# Reading a nanobody interface, substitution by substitution

The target is a putative Se/S carrier protein-like domain-containing protein from Bacillota, possibly just one domain of it. All structures and binding outcomes here are computed, not measured.

Target sequence: MAIKRELKAVITFSTTTFSLEAERLCKNAMLPGRLIPTPAIISAGCGMAWCTSPENTEDIIKMLQKENIPFQGITELMI

Starting nanobody: QVQLQESGGGLVQPGGSLRLSCAASGDISRLTIKGWYRQSPGKQRELVATIFNKGGDDHVYSVKGRFTISRENAKNAWYLQMNSLKPEDTGVYYCHAVERGRPGSWGQGTQVTVSS

A model of the two together, with the target as the first chain:
Amino acid sequence: MAIKRELKAVITFSTTTFSLEAERLCKNAMLPGRLIPTPAIISAGCGMAWCTSPENTEDIIKMLQKENIPFQGITELMI
Amino acid sequence: QVQLQESGGGLVQPGGSLRLSCAASGDISRLTIKGWYRQSPGKQRELVATIFNKGGDDHVYSVKGRFTISRENAKNAWYLQMNSLKPEDTGVYYCHAVERGRPGSWGQGTQVTVSS
Repeated sequence: MAIKRELKAVITFSTTTFSLEAERLCKNAMLPGRLIPTPAIISAGCGMAWCTSPENTEDIIKMLQKENIPFQGITELMI
Repeated sequence: QVQLQESGGGLVQPGGSLRLSCAASGDISRLTIKGWYRQSPGKQRELVATIFNKGGDDHVYSVKGRFTISRENAKNAWYLQMNSLKPEDTGVYYCHAVERGRPGSWGQGTQVTVSS
């Protein structure tokens, strides 16, 4: 049985430092997600991105803005 | 993949207003996220405002209260109304779109300069 991919929001960062800060802030705020290697179809950003369910994207982006953690972009992909 | 084009940038005095437009090559009702970012000299690109579409409902977020994002599905466009502009708002403004299952799309940018 093939594992079915799910729609995920992928938030990319210009540096690994920002991706690690995003992980720390999300864990502290109990916002779900995980770091993943940046998918190749996203031709930008550093090698690590934050992967989460799309319904969490708004809350995560608001938190990143409040904490002054720049992010590069958002993509919704089947992962 | 949708193609995006910004317009409405220019030179404006402090305290002035500008309205930026983002024209999309296709139906924007399919986009789950529509946004505006900016990049000032020497800084990284940053979010300015965004519309999240959740189940047909728009959730609007703007980093600064002086800036308002809106959309017109019939024209395949969304806008950034910028009021009470300050020199710190100078930069290149980019529109951004997220389409399910595809990499995000960016426009080429429009220059906004706030200077006396």

Numbering is sequential along each chain, without an antibody scheme.

The nanobody's CDR2 meets a target helix: F52 rests against T57, E58 and I61, K54 forms a salt bridge with E58, and H59 hydrogen-bonds to it. CDR1 and CDR3 cover the target strand from I74 to E76, with CDR3 also reaching L7 and I41. Framework residues Y37, L47, Y61 and V63 lie across the target's F71, K62 and Q65.

Each step alters the current lead, the best design so far. Substitutions are always in the binder.

## Step 1

Problem: In F52→T + G104→Y, the outgoing F52 rests against target T57, E58 and I61, while G104 grazes I74 and T75. Does the variant bind more tightly than the starting design?

Solution: No, predicted binding is far weaker, and no reliable pose emerges. Losing the aromatic ring or crowding the strand with tyrosine could each be responsible.

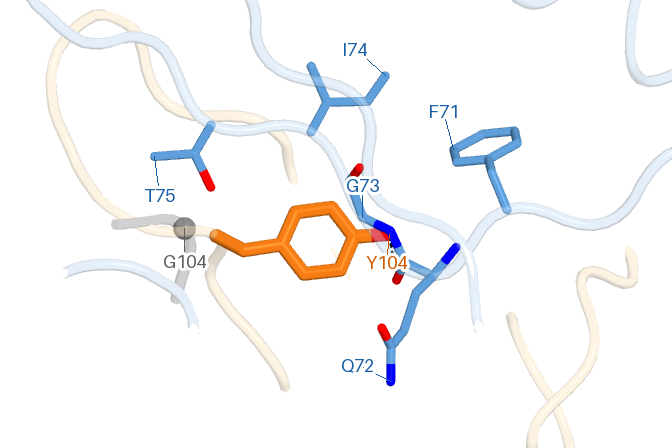
G104→Y near target F71 to T75, with the old side chain gray, the new one orange and target residues blue. The close-ups each come from a single predicted structure, whose polar contacts are dashed; the text goes by what most predictions agree on, which may be fewer bonds.

## Step 2

Problem: T32 in CDR1 touches and hydrogen-bonds to target E76, and R102 in CDR3 brushes T75 to L77. Does T32→S + R102→K disrupt association?

Solution: No, predicted association improves, and both substitutions carry forward. S32 keeps the hydrogen bond, K102 pairs backbone to backbone with E76, and binder Y61 gains contact with target Q65. The slimmer side chains may let the loops settle closer, though neither is tested alone.

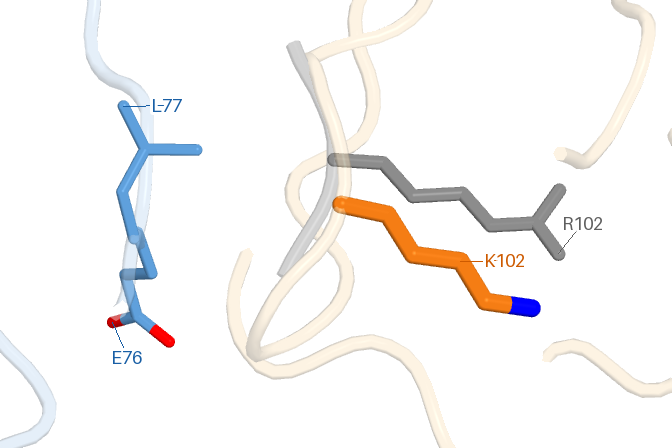
R102→K beside target E76 and L77.

## Step 3

Problem: K54 lies against target E58 in a salt bridge, and R100 touches target L7. Is K54→H + R100→V a stronger or weaker binder than the current lead?

Solution: Much weaker, by prediction. V100 still reaches L7, but H54 turns to target P54 and E76, and binder H96 and K102 lose hydrogen bonds to the strand. Giving up positive charge at this acidic site is a plausible cause.

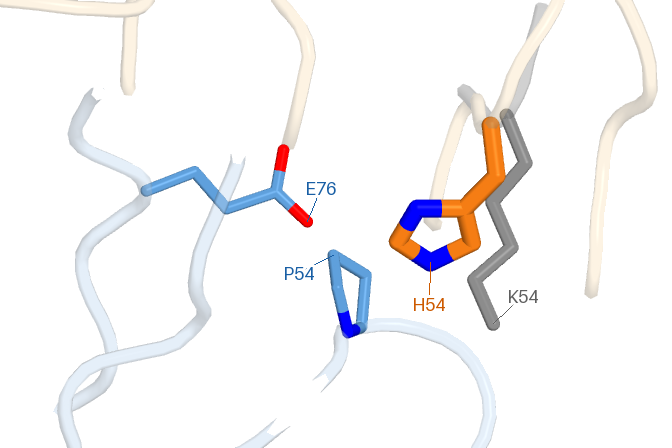
K54→H near target P54 and E76, with the old binder laid onto the new pose.

## Step 4

Problem: In CDR3, E99 grazes target E76, G101 bonds to its backbone, and P103 touches target I41. How would E99→M + G101→F + P103→Y fare against the current lead?

Solution: Likely far worse, with no dependable pose. The added rings may overfill a closely fitting loop, but the substitutions cannot be judged separately.

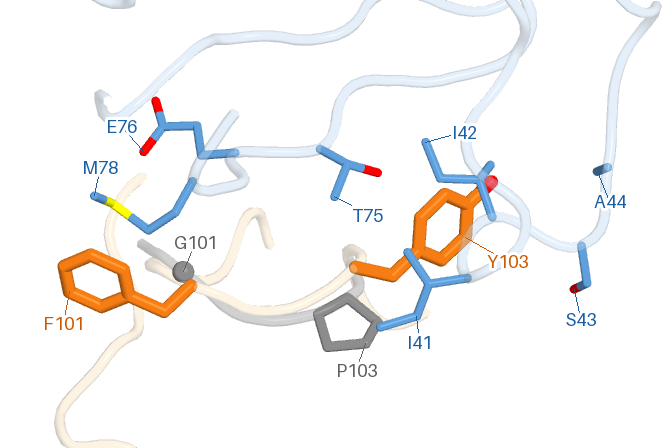
P103→Y and G101→F near target I41, I42 and E76, with the variant laid onto the earlier pose.

## Step 5

Problem: Binder E99 makes only glancing contact with target E76. Is E99→L worse at binding than the current lead?

Solution: No, it is predicted to be better and becomes the current lead. L99 also just grazes E76, and binder I33 and H96 loosen their hold on target I74, so contacts do not explain the gain. Removing a negative charge near an acidic surface may help.

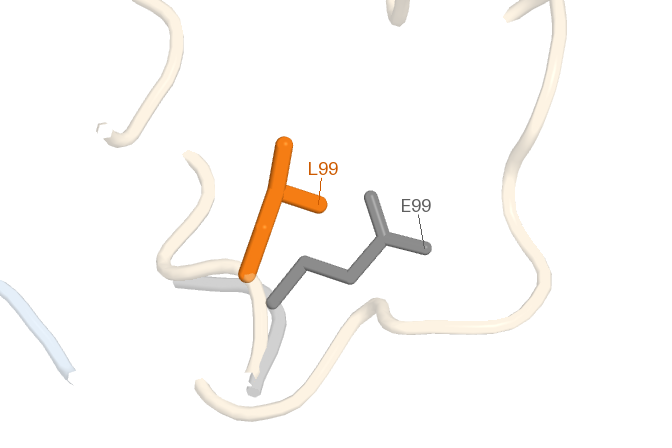
E99→L, with no target residue close enough to draw.

## Step 6

Problem: K34 in CDR1 has no lasting target contact, while K54 lies against target E58 in a salt bridge. Does K34→M + K54→R weaken the binder?

Solution: Yes, greatly, in the prediction. M34 stays clear of the target, and R54 trades the salt bridge for a hydrogen bond to the E55 backbone. Either substitution could be at fault.

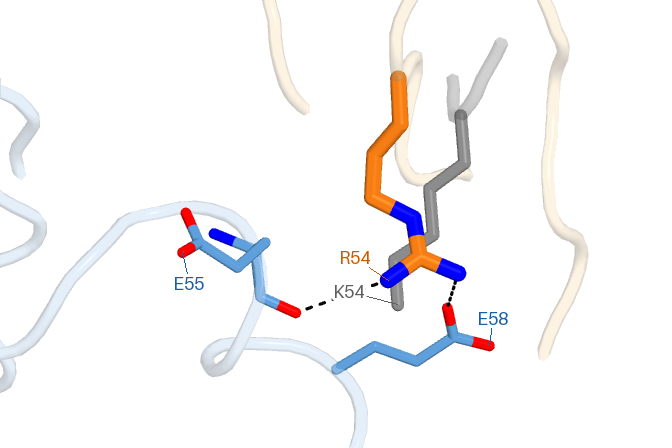
K54→R near target E55 and E58.

## Step 7

Problem: K54→R now comes alone, replacing the lysine that touches and pairs with target E58. Does this variant bind more tightly than the current lead?

Solution: No, computed binding is far weaker. R54 keeps the salt bridge but loses the close packing against E58. Charge alone is apparently not enough in this setting.

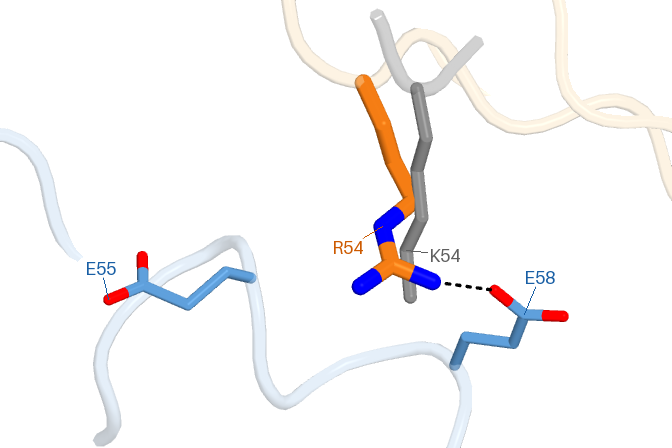
K54→R beside target E55 and E58.

## Step 8

Problem: K34→M also comes alone, at a position without steady target contact. Does it disrupt association?

Solution: Yes, predicted association is badly disrupted. M34 makes no lasting contact either, and binder L47 loses target Q65. That hardly explains so large a drop; lysine may support the loops or complement the target's charge from a distance.

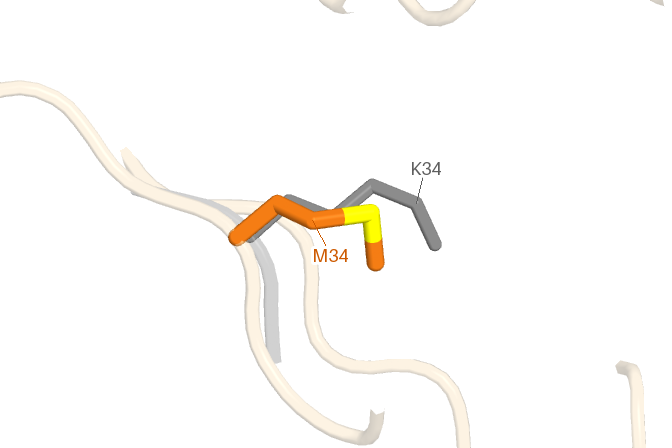
K34→M, with no target residue within drawing range.

## Step 9

Problem: R30 in CDR1 has no regular contact with the target. Is R30→S a stronger or weaker binder than the current lead?

Solution: Neither: it is predicted to be about on par, and the current lead stays. S30 is also off the interface, suggesting that this positive charge matters little.

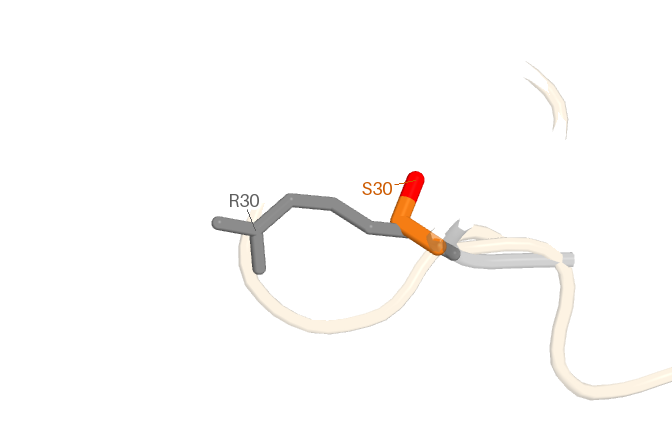
R30→S, with no target residue near enough to show.

## Step 10

Problem: S32 hydrogen-bonds to target E76, I33 brushes T57, I74 and E76, and G101 bonds to the E76 backbone. How would S32→D + I33→L + G101→K fare against the current lead?

Solution: Likely far worse, and the model finds no convincing pose. Aspartate could repel E76, or the loop may need glycine's flexibility; this combination cannot tell us which.

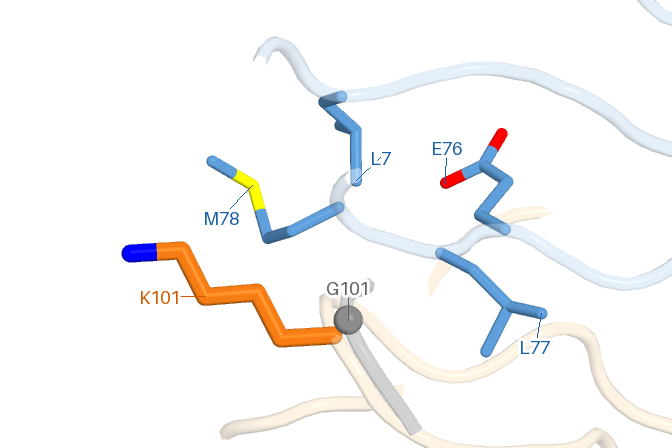
G101→K near target L7 and E76 to M78, with the variant laid onto the earlier pose.

## Step 11

Problem: H59 touches and hydrogen-bonds to target E58, K102 bonds to the E76 backbone, and P103 meets I41. Is H59→Y + K102→N + P103→Y worse at binding than the current lead?

Solution: Yes, it is predicted to be much worse, with no trustworthy pose. Tyrosine at 103 again accompanies a failure, hinting at limited room, but it never appears alone.

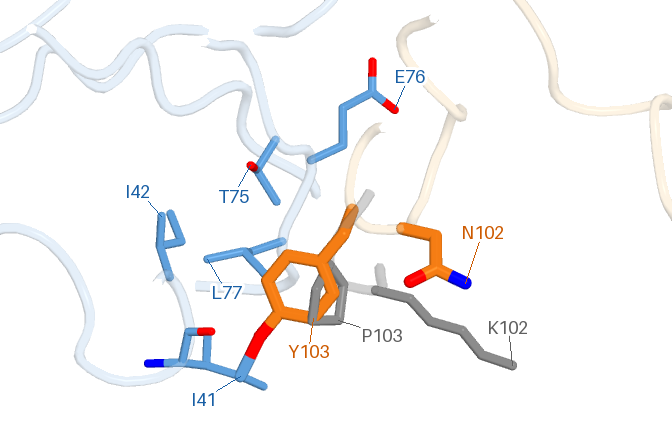
P103→Y and K102→N near target I41, I42 and T75 to L77.

## Step 12

Problem: K54 touches and pairs with target E58, while neighboring G55 has no stable contact. Does K54→R + G55→S weaken the binder?

Solution: Yes, predicted binding falls sharply and the pose is uncertain. K54→R already does poorly alone, so any cost of stiffening the loop with serine is unknown.

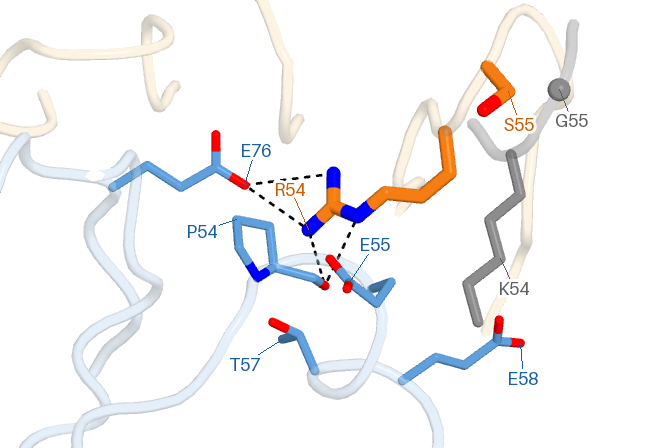
K54→R and G55→S near target P54, E55, T57, E58 and E76.

## Step 13

Problem: H96, at the base of CDR3, only skims target I74. Does H96→M bind more tightly than the current lead?

Solution: No, it is expected to bind far more weakly, with no reliable pose. So light a contact cannot explain this; histidine may help shape CDR3.

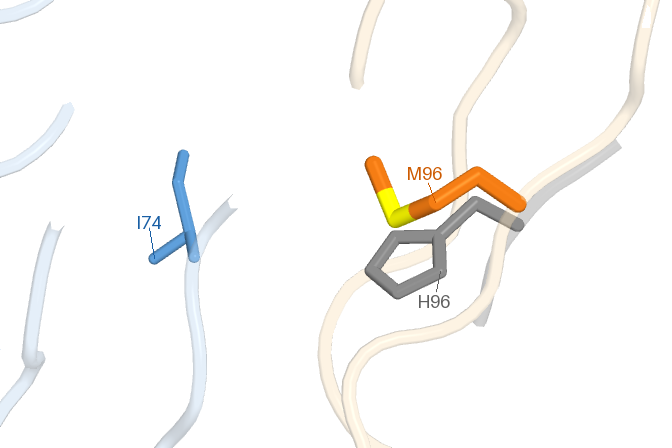
H96→M beside target I74.

## Step 14

Problem: N53 has no persistent target contact, K54 touches and pairs with target E58, and P103 meets I41. Does N53→R + K54→R + P103→V disrupt association?

Solution: No, predicted association improves, and the whole set carries forward. R54 now forms salt bridges with E58 and D59, V103 keeps the I41 contact, and R53 has no steady partner. Since K54→R does poorly alone, its companions may reposition it or add favorable charge, but neither can be credited individually.

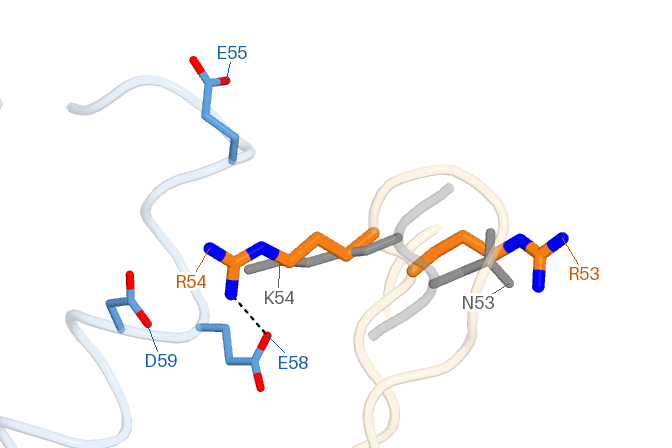
K54→R and N53→R near target E55, E58 and D59.

## Step 15

Problem: V98 in CDR3 sits against target I74 and E76. Is V98→N a stronger or weaker binder than the current lead?

Solution: Far weaker in the model, with no credible pose. Asparagine is similar in size but polar, so this spot beside I74 probably needs a hydrophobic side chain.

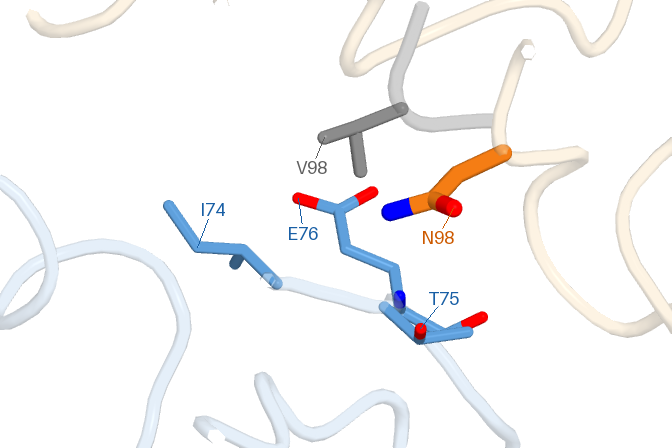
V98→N beside target I74, T75 and E76.

## Step 16

Problem: The hydroxyl-bearing S32 hydrogen-bonds to target E76. How would S32→R fare against the current lead?

Solution: Likely far worse. R32 lies against E76 and forms a salt bridge, but binder R54 loses target D59, and L47 loses Q65. The long side chain may win its local contact by unsettling the wider fit.

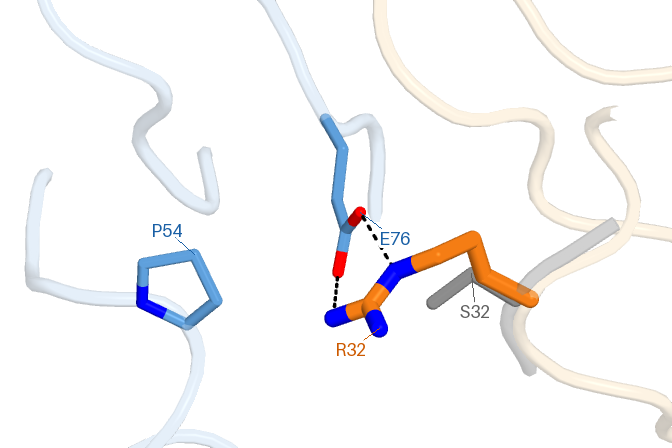
S32→R near target P54 and E76.

## Step 17

Problem: F52 covers target T57, E58 and I61. Is F52→N worse at binding than the current lead?

Solution: Yes, predicted binding is far worse, and the pose shifts. N52 touches only E58, while binder I33 moves against T57 and E58. Binder Q44 swaps target S14 for P70, L47 loses F71, and R54 loses its E58 salt bridge. The aromatic ring probably anchors CDR2 on the helix.

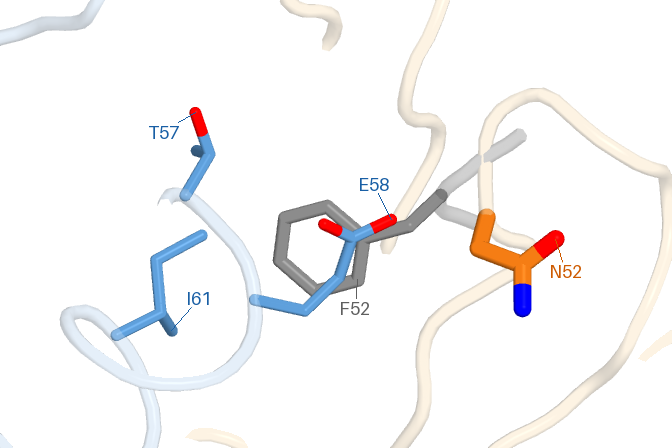
F52→N beside target T57, E58 and I61.

## What this target wants

The best design comes from step 14 and carries T32→S + N53→R + K54→R + E99→L + R102→K + V103 in place of proline. It is predicted to bind far better than the start, with a confidently modelled interface.

Final nanobody: QVQLQESGGGLVQPGGSLRLSCAASGDISRLSIKGWYRQSPGKQRELVATIFRRGGDDHVYSVKGRFTISRENAKNAWYLQMNSLKPEDTGVYYCHAVLRGKVGSWGQGTQVTVSS

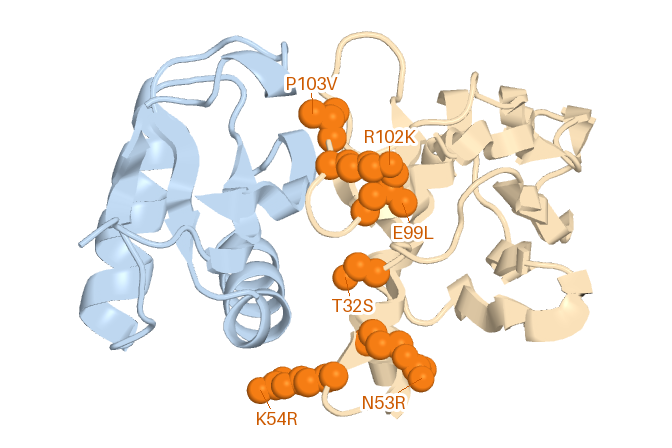
The final complex, with the target pale blue, the binder pale orange and side chains that differ from the start as orange spheres.

On the target helix, the predictions favor aromatic F52 over T57, E58 and I61, with H59 and a positive residue at binder position 54 engaging E58. Arginine succeeds there only alongside R53 and V103.

Along the strand, they favor a small hydroxyl at binder position 32 facing E76, hydrophobic V98 against I74, and backbone hydrogen bonds from G101 and K102 to E76. Leucine beats glutamate at 99, and compact proline or valine at 103 meets target I41. Binder R100 covers target L7, while framework Y37, L47, Y61 and V63 cover F71, K62 and Q65.

The predictions argue against small polar replacements for F52 or V98, arginine at 32, and methionine at 34 or 96, even though those last positions have little direct contact. Added aromatic rings in CDR3 also look risky, although they appear only in combinations.